Researcher: The target is a sulfurtransferase from Actinomycetota: MSPQRLHELLGDAPGEGSGAGSGRAADVLVVDIRPEHNRAAEGEIPGSVPVERIVLEWRLDPFGGFRLPGFTAATRVVVVCNEGYASSLAARDLRELGLPLATDLAGGFRGYAAAGLPVRQGPTDAVR

The starting design is a 72-residue minibinder: GLSDAEVVAILKNPEEFLAWLESEGVDVSKSKRSLTAIFRRFKRMFKSEETREEAKEDIELLKEYQKEYENQ

Predicted complex (target, then binder):
């Protein structure tokens, strides 16, 4: 998924009372698997949910007993790493787990930030 | 930490991985699908020299995170 397309999905309903960073307006869940130190130093995509990579499949299994609230198997999960390498593999692992719309952010967080798109200060506490 | 020999035994197949987690005090009954997915990732990581040590560390951390969650 391109940075511009993700930005559109996150911010395309400003009149509905949700902020551009909600990540929920278009049934999209942005999952940030970057280490805390990268999120602290470089920032985060507004509305993204940081999740520790170790627990990703455990917390995002749509049929699992420990799944995060607020998503389904139909949710467009966008996985974010630094530059897009690890997130493409993670997105494949999530598709195999039962999230057919799971994808990655092309160029990762750094590509998104380099495009001049909005960034929030981190680090937000990650899901464990 | 875990030796290479211990990791080879733990990652032999999904059943050995789940059995190891159970022997370490983790209840796997509600997460067998996701733990099997994690097993495949750890097996890939351990086969690669670049990620072998990270795999050992992540196996231990997954165990600890599972135990912490159970105690909440």
């Amino acid at each position: 998924m391109s940075p511009q397309r993700l930005h559109e999905l996150l911010g395309d309903a400003p009149g509905e009372g949700s902020g551009a960073g909600s990540g929920r307006a278009a049934d999209v869940l942005v999952v940030d698997i970057r280490p805390e130190h990268n999120r602290a130093a470089e920032g985060e995509i507004p509305g993204s949910v940081p999740v520790e990579r170790i627990v990703l499949e455990w917390r995002l299994d749509p049929f699992g007993g420990f799944r995060l609230p607020g998503f389904t198997a139909a949710t467009r999960v966008v996985v974010v790493c630094n530059e897009g390498y690890a997130s493409s593999l993670a997105a494949r692992d999530l598709r195999e787990l039962g999230l057919p719309l799971a994808t990655d952010l092309a160029g990762g967080f750094r590509g998104y930030a380099a495009a001049g798109l909005p960034v929030r200060q981190g680090p937000t506490d990650a899901v464990r | 930490g875990l030796s290479d020999a211990e990791v080879v035994a733990i990652l032999k197949n999904p059943e050995e991985f789940l059995a190891w987690l159970e022997s370490e005090g983790v209840d796997v009954s509600k997460s067998k699908r996701s733990l099997t997915a994690i097993f495949r990732r750890f097996k890939r990581m351990f086969k690669s020299e670049e990620t072998r040590e990270e795999a050992k560390e992540d196996i231990e951390l997954l165990k600890e995170y599972q135990k912490e969650y159970e105690n909440q």

Where does it sit?

Modeller: On helices and loops where target Ile54, Trp58 and Phe66 lie among charged residues such as Glu57, Asp61 and Asp93. The binder meets them with helices 3 and 4 and a loop. Every structure and binding effect here is computed, not measured.

Researcher: Binder Gln66, in helix 4, rests against target Trp58. What is the expected effect of Gln66 to Phe?

Modeller: It is expected to enhance binding, and this design becomes the parent sequence. Phe keeps that contact, and its ring may suit the indole better than a polar side chain does.

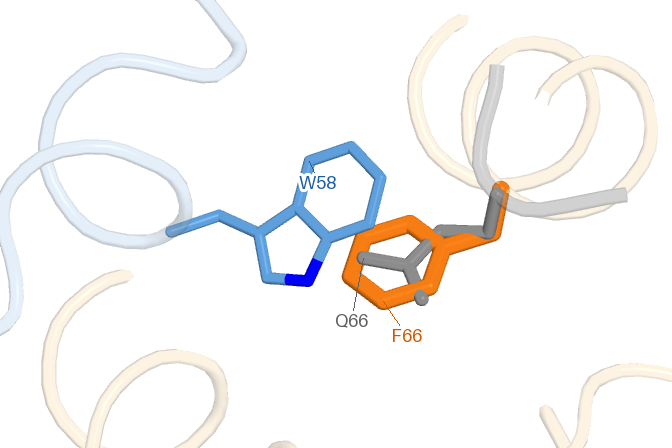
Gln66 to Phe beside target Trp58, with the old side chain gray, the new orange and the target blue. Only one of the repeated predictions is pictured each time, with dashes for its possible hydrogen bonds; some don't hold up in repeat predictions, and the text doesn't count them.

Researcher: Binder Gly1 and helix 2's Pro14 make no lasting target contact. Would Gly1 to Gln with Pro14 to Ala bind more strongly or weakly?

Modeller: More strongly, the prediction suggests, and both carry forward. Neither new residue engages the target, so contacts don't explain the gain.

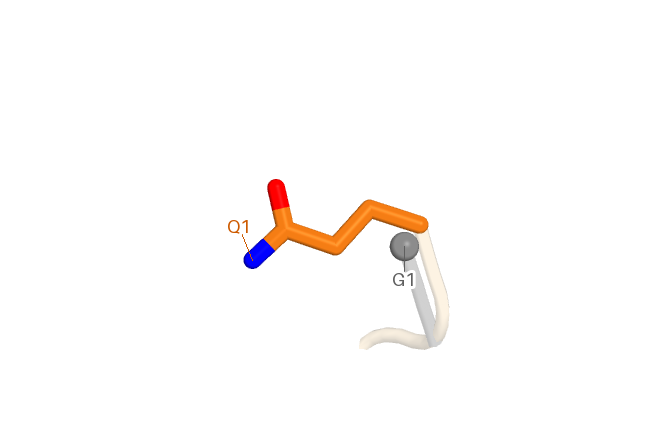
Gly1 to Gln, with no target residue nearby.

Researcher: Binder Ser31, in the loop, hydrogen-bonds to target Trp58. Binder Phe66 and Tyr69 touch it too, and Tyr69 also meets target Phe66. Do Ser31 to Phe, Phe66 to Leu and Tyr69 to Phe enhance affinity?

Modeller: No, predicted affinity falls sharply. All three touch target Trp58, but the hydrogen bond disappears. No single edit can be blamed.

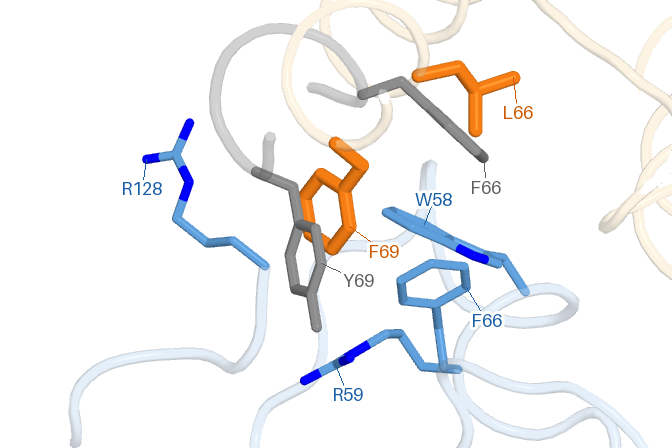
Tyr69 to Phe and Phe66 to Leu near target Trp58 and Phe66.

Researcher: Binder loop residue Lys30 leans on target Phe66, as Tyr69 does. Is Lys30 to Gln with Tyr69 to Phe stronger, weaker or unchanged?

Modeller: A much weaker predicted binder. Phe69 keeps the ring contacts, while Gln30 only grazes the target loop. Lost packing or the missing hydroxyl could be responsible.

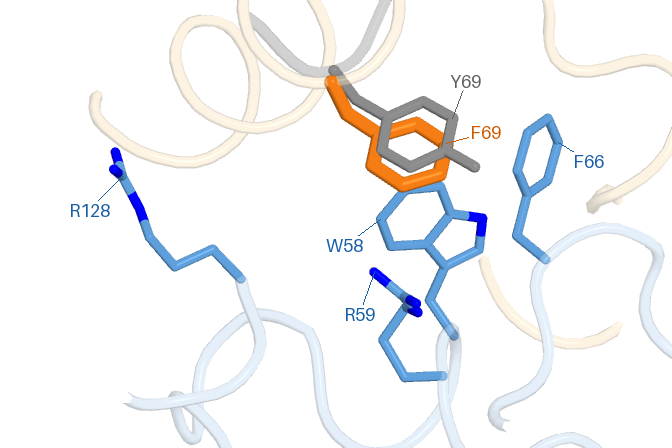
Tyr69 to Phe near target Trp58, Arg59, Phe66 and Arg128.

Researcher: Helix 4's Leu61 and Leu62 both cover target Ile54. What should Leu61 to Ala with Leu62 to His do?

Modeller: They are expected to diminish binding greatly. Ala61 hardly reaches that isoleucine, and His62 touches it with a more polar ring, probably a poorer hydrophobic cover.

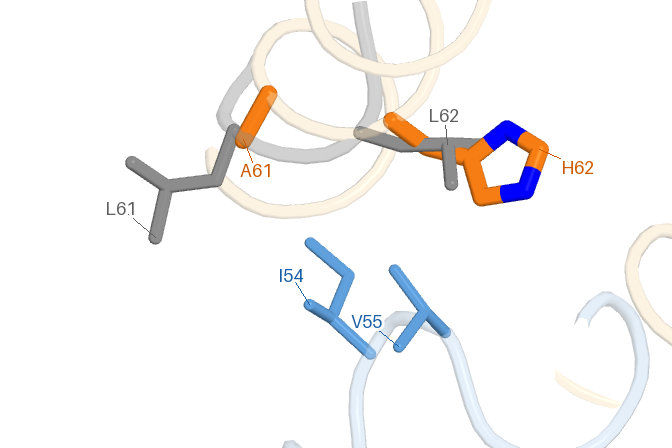
Leu61 to Ala and Leu62 to His near target Ile54 and Val55.

Researcher: Binder Phe66 lies against target Trp58. Would Phe66 to Asp make a stronger or weaker candidate?

Modeller: Far weaker, by prediction. Asp still touches the tryptophan, but holding a carboxylate against a largely nonpolar ring probably costs it favorable contact with water.

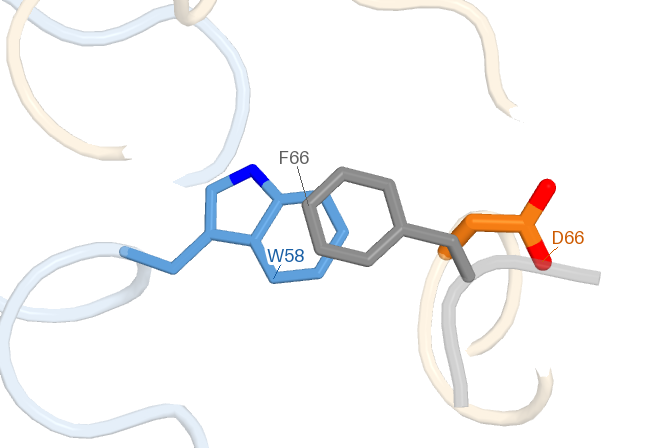
Phe66 to Asp beside target Trp58.

Researcher: Helix 3's Ser34 nestles against target Trp58 and Asp61. Does Ser34 to Asn improve on the parent sequence?

Modeller: No, predicted affinity is greatly diminished, and the binder cannot be placed reliably. There may be room for only a small side chain.

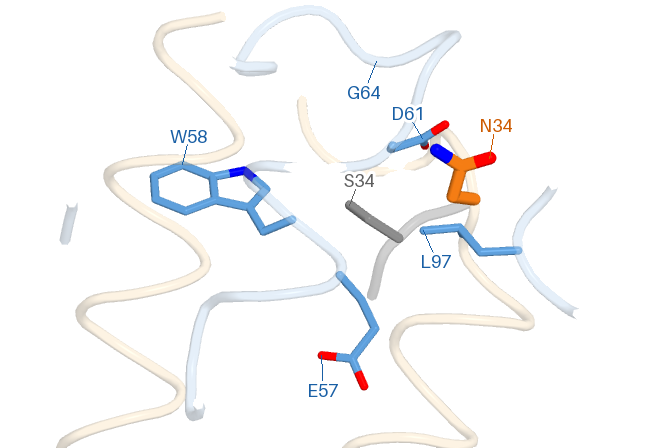
Ser34 to Asn, overlaid on the parent pose, near target Trp58 and Asp61.

Researcher: Binder Ser31 hydrogen-bonds to target Trp58. Helix 3's Arg33 forms a salt bridge with target Asp61 and touches target Phe63 and Leu97. How would you classify Ser31 to Asn with Arg33 to Lys?

Modeller: As a much weaker predicted binder. Asn31 bonds to target Gly65's backbone instead, and Lys33 keeps target Leu97 but loses the salt bridge. Either change could matter.

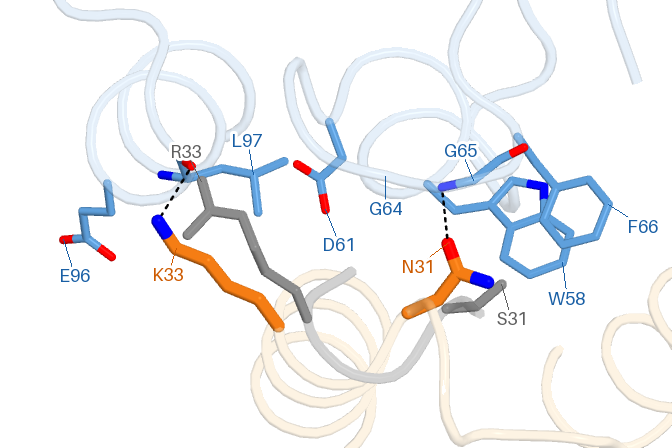
Ser31 to Asn and Arg33 to Lys near target Trp58, Asp61, Gly65 and Leu97.

Researcher: Helix 3's Phe42 has no regular target partner, while binder Tyr69 touches target Trp58 and Phe66. What is expected of Phe42 to Leu with Tyr69 to Lys?

Modeller: A large predicted loss of binding. Leu42 stays uninvolved, while Lys69 gives up the aromatic contacts and sits near target Arg59, which may repel it.

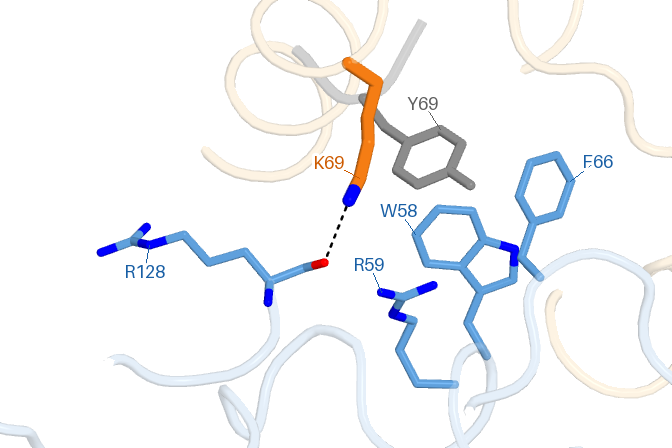
Tyr69 to Lys near target Trp58, Arg59 and Phe66.

Researcher: Binder Gln1 is off the interface, and binder Phe66 meets target Trp58. Would Gln1 to Gly with Phe66 to Gln be stronger or weaker?

Modeller: Much weaker, as modelled. Gln66 still reaches the tryptophan, but binder Arg33 loses packing against target Phe63 and Leu97. Both edits undo parts of earlier gains, and their effects aren't separated.

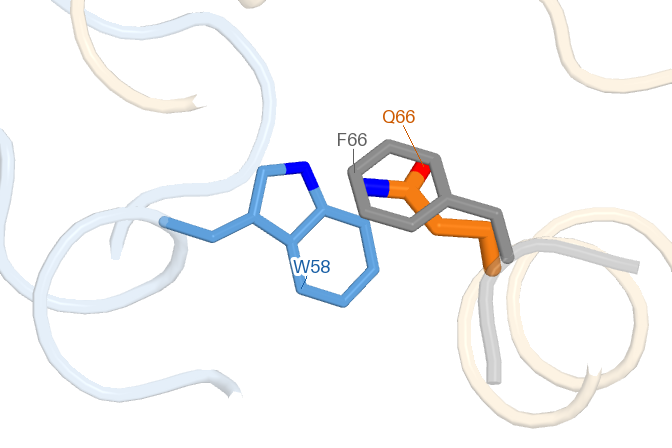
Phe66 to Gln beside target Trp58.

Researcher: Binder Ser34 adjoins target Trp58 and Asp61. Helix 4's Tyr65 hydrogen-bonds to target Glu52 and covers target Ile54 and Val55. Does Ser34 to Arg with Tyr65 to Phe enhance affinity?

Modeller: No, computed affinity drops steeply, with no dependable pose. Crowding at position 34 and removal of the hydrogen-bonding hydroxyl are both plausible causes.

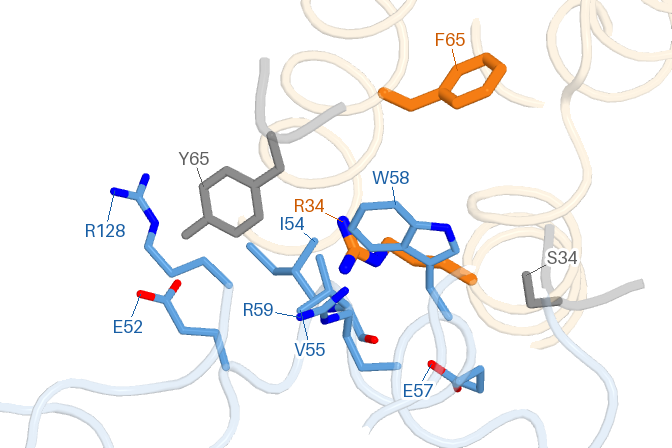
Ser34 to Arg and Tyr65 to Phe, overlaid on the parent pose, near target Glu52 and Trp58.

Researcher: Binder Phe39 in helix 3 and Glu54 in helix 4 lack steady target contacts, while binder Phe66 touches target Trp58. Sort Phe39 to Tyr, Glu54 to Gln and Phe66 to Gly together: stronger, weaker or unchanged?

Modeller: A stronger predicted binder, and all three enter the parent sequence. Gly66 scarcely touches target Trp58, but the binder loop gains contacts: Val26 with target Trp58, Asp27 with target Phe66, and Lys30 through a backbone hydrogen bond with target Gly65. These may outweigh the lost ring and some packing lost elsewhere, though no edit earns the credit alone.

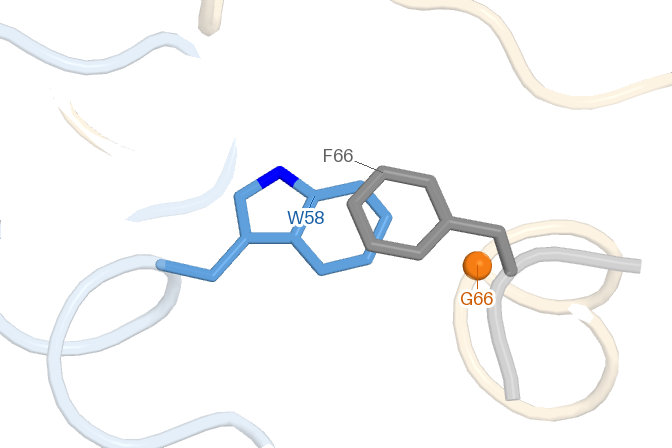
Phe66 to Gly beside target Trp58.

Researcher: Binder Val26 now touches target Trp58. What effect should Val26 to Ile have?

Modeller: Essentially none is expected, so Val stays. Ile keeps the contact, suggesting that either branched hydrophobic residue serves.

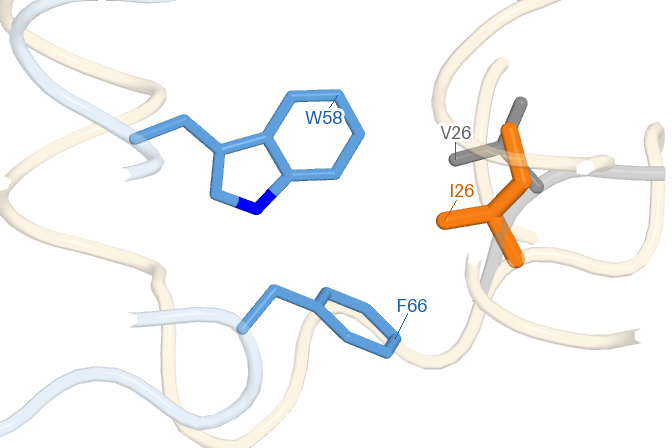
Val26 to Ile near target Trp58 and Phe66.

Researcher: Binder Ser31 bonds to target Trp58, and binder Leu61 covers target Ile54. Binder Tyr69 now touches target Trp58, Arg59, Phe66 and Arg128, hydrogen-bonding to Arg128's backbone. Would Ser31 to Leu, Leu61 to Tyr and Tyr69 to Lys strengthen or weaken binding?

Modeller: They are predicted to weaken it greatly. No trustworthy pose emerges, so the new contacts are unknown, but losing two hydrogen-bonding hydroxyls may contribute.

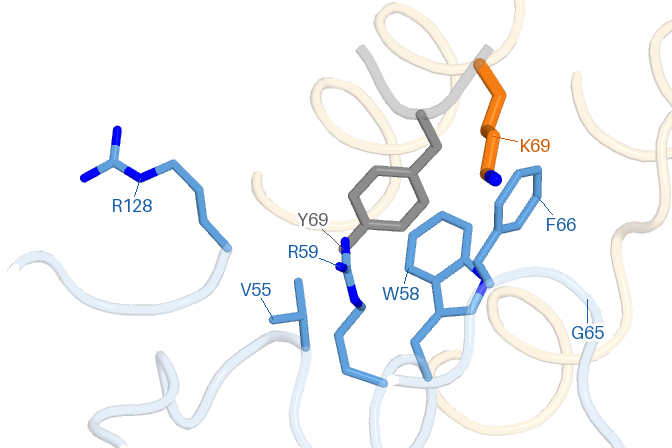
Tyr69 to Lys, overlaid on the parent pose, near target Trp58, Arg59 and Arg128.

Researcher: Binder Tyr65 lies against target Glu52, Val55 and Arg128. Does Tyr65 to Asp raise affinity?

Modeller: No, predicted affinity is far lower, and the placement is uncertain. Asp removes a broad ring and probably brings negative charge close to target Glu52.

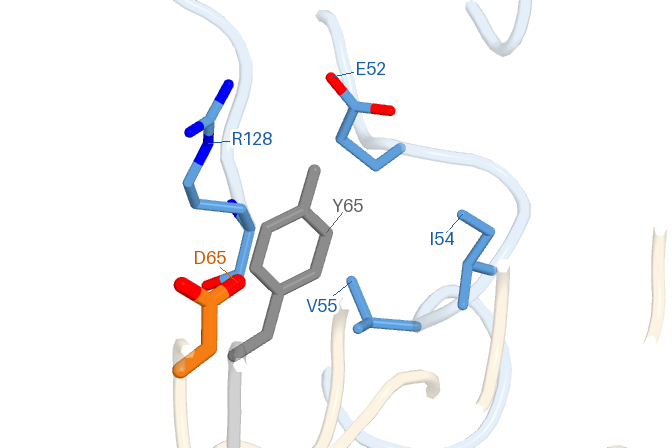
Tyr65 to Asp, overlaid on the parent pose, near target Glu52, Val55 and Arg128.

Researcher: Binder Ser34 touches target Asp61. Is Ser34 to Arg alone stronger, weaker or unchanged?

Modeller: Much weaker in the prediction. Arg34 forms a salt bridge with that aspartate and reaches target Glu57, Trp58 and Leu97, yet binder Val26, Asp27 and Lys30 lose their recently gained contacts. Its bulk may displace the loop, costing more than the salt bridge repays.

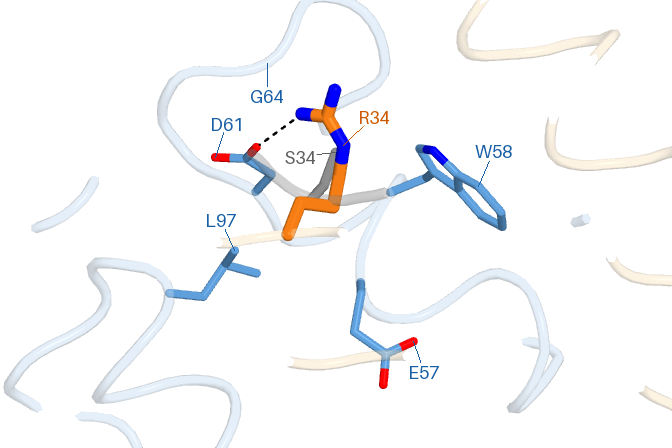
Ser34 to Arg near target Glu57, Trp58, Asp61 and Leu97.

Researcher: Binder Leu61 meets target Ile54, and binder Tyr69 spans target Trp58, Arg59, Phe66 and Arg128. What should Leu61 to Phe with Tyr69 to Phe do?

Modeller: They are expected to diminish binding severely. Phe61 adds contact with target Glu52, but Phe69 retains only target Phe66. The larger residue at 61 may shift helix 4.

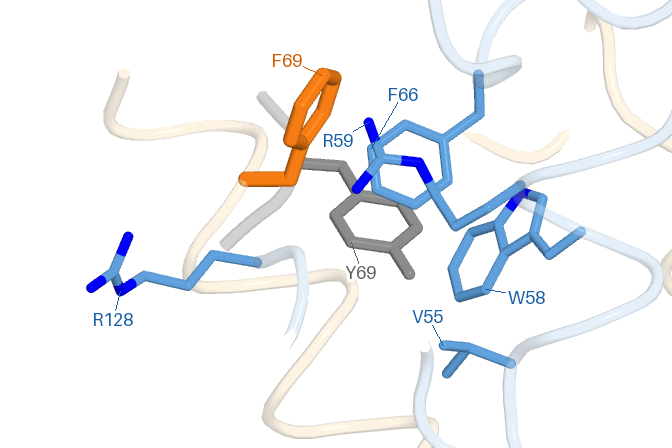
Tyr69 to Phe near target Trp58, Phe66 and Arg128.

Researcher: Starting from those same contacts, would Tyr69 to Phe alone make a stronger or weaker candidate?

Modeller: Weaker, the prediction suggests, though less so than the pair. The ring keeps all four neighbors but loses the hydrogen bond to target Arg128's backbone, so the hydroxyl probably contributes.

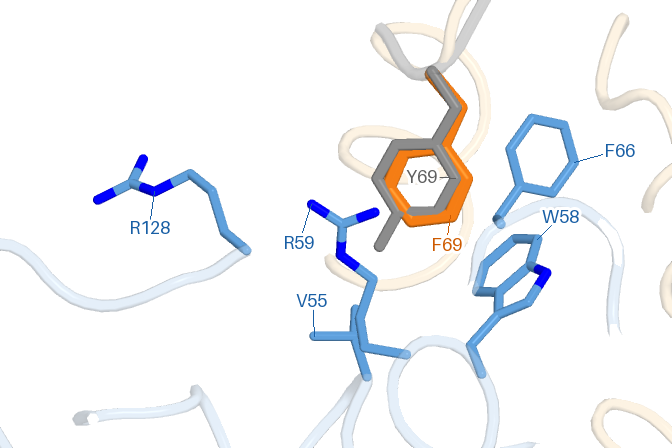
Tyr69 to Phe near target Trp58, Arg59, Phe66 and Arg128.

Researcher: Which design is best overall?

Modeller: The one carrying Gly1 to Gln, Pro14 to Ala, Phe39 to Tyr, Glu54 to Gln and Gln66 to Gly. It has a confidently modelled interface and is predicted to bind far better than the start.

Its sequence is: QLSDAEVVAILKNAEEFLAWLESEGVDVSKSKRSLTAIYRRFKRMFKSEETREQAKEDIELLKEYGKEYENQ

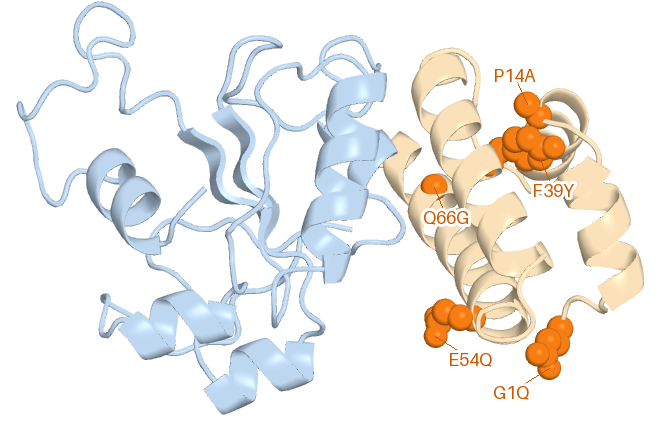
The final complex, target pale blue and binder pale orange, with side chains changed from the start as orange spheres.

Researcher: What does this target want from a binder?

Modeller: The predictions favor hydrophobic cover with polar contacts around it. Binder Leu61 and Leu62 cover target Ile54, while binder Val26, Leu35, Ile38 and Leu62 surround target Trp58, with Ile tolerated at 26. Binder Arg33, Arg41 and Arg44 pair with target Asp61, Glu57 and Asp93 respectively, though no edit tests those bridges alone.

They also favor a small Ser at binder position 34 and Tyr at 65 and 69, including the hydroxyl at 69. Ser31 looks worth keeping, but it is only replaced alongside other edits. Position 66 depends on context: Phe beats Gln and Asp, yet the best design has Gly.

They disfavor larger residues at 34, Asp at 65 or 66, and probably Lys at 69, beside the target's arginines.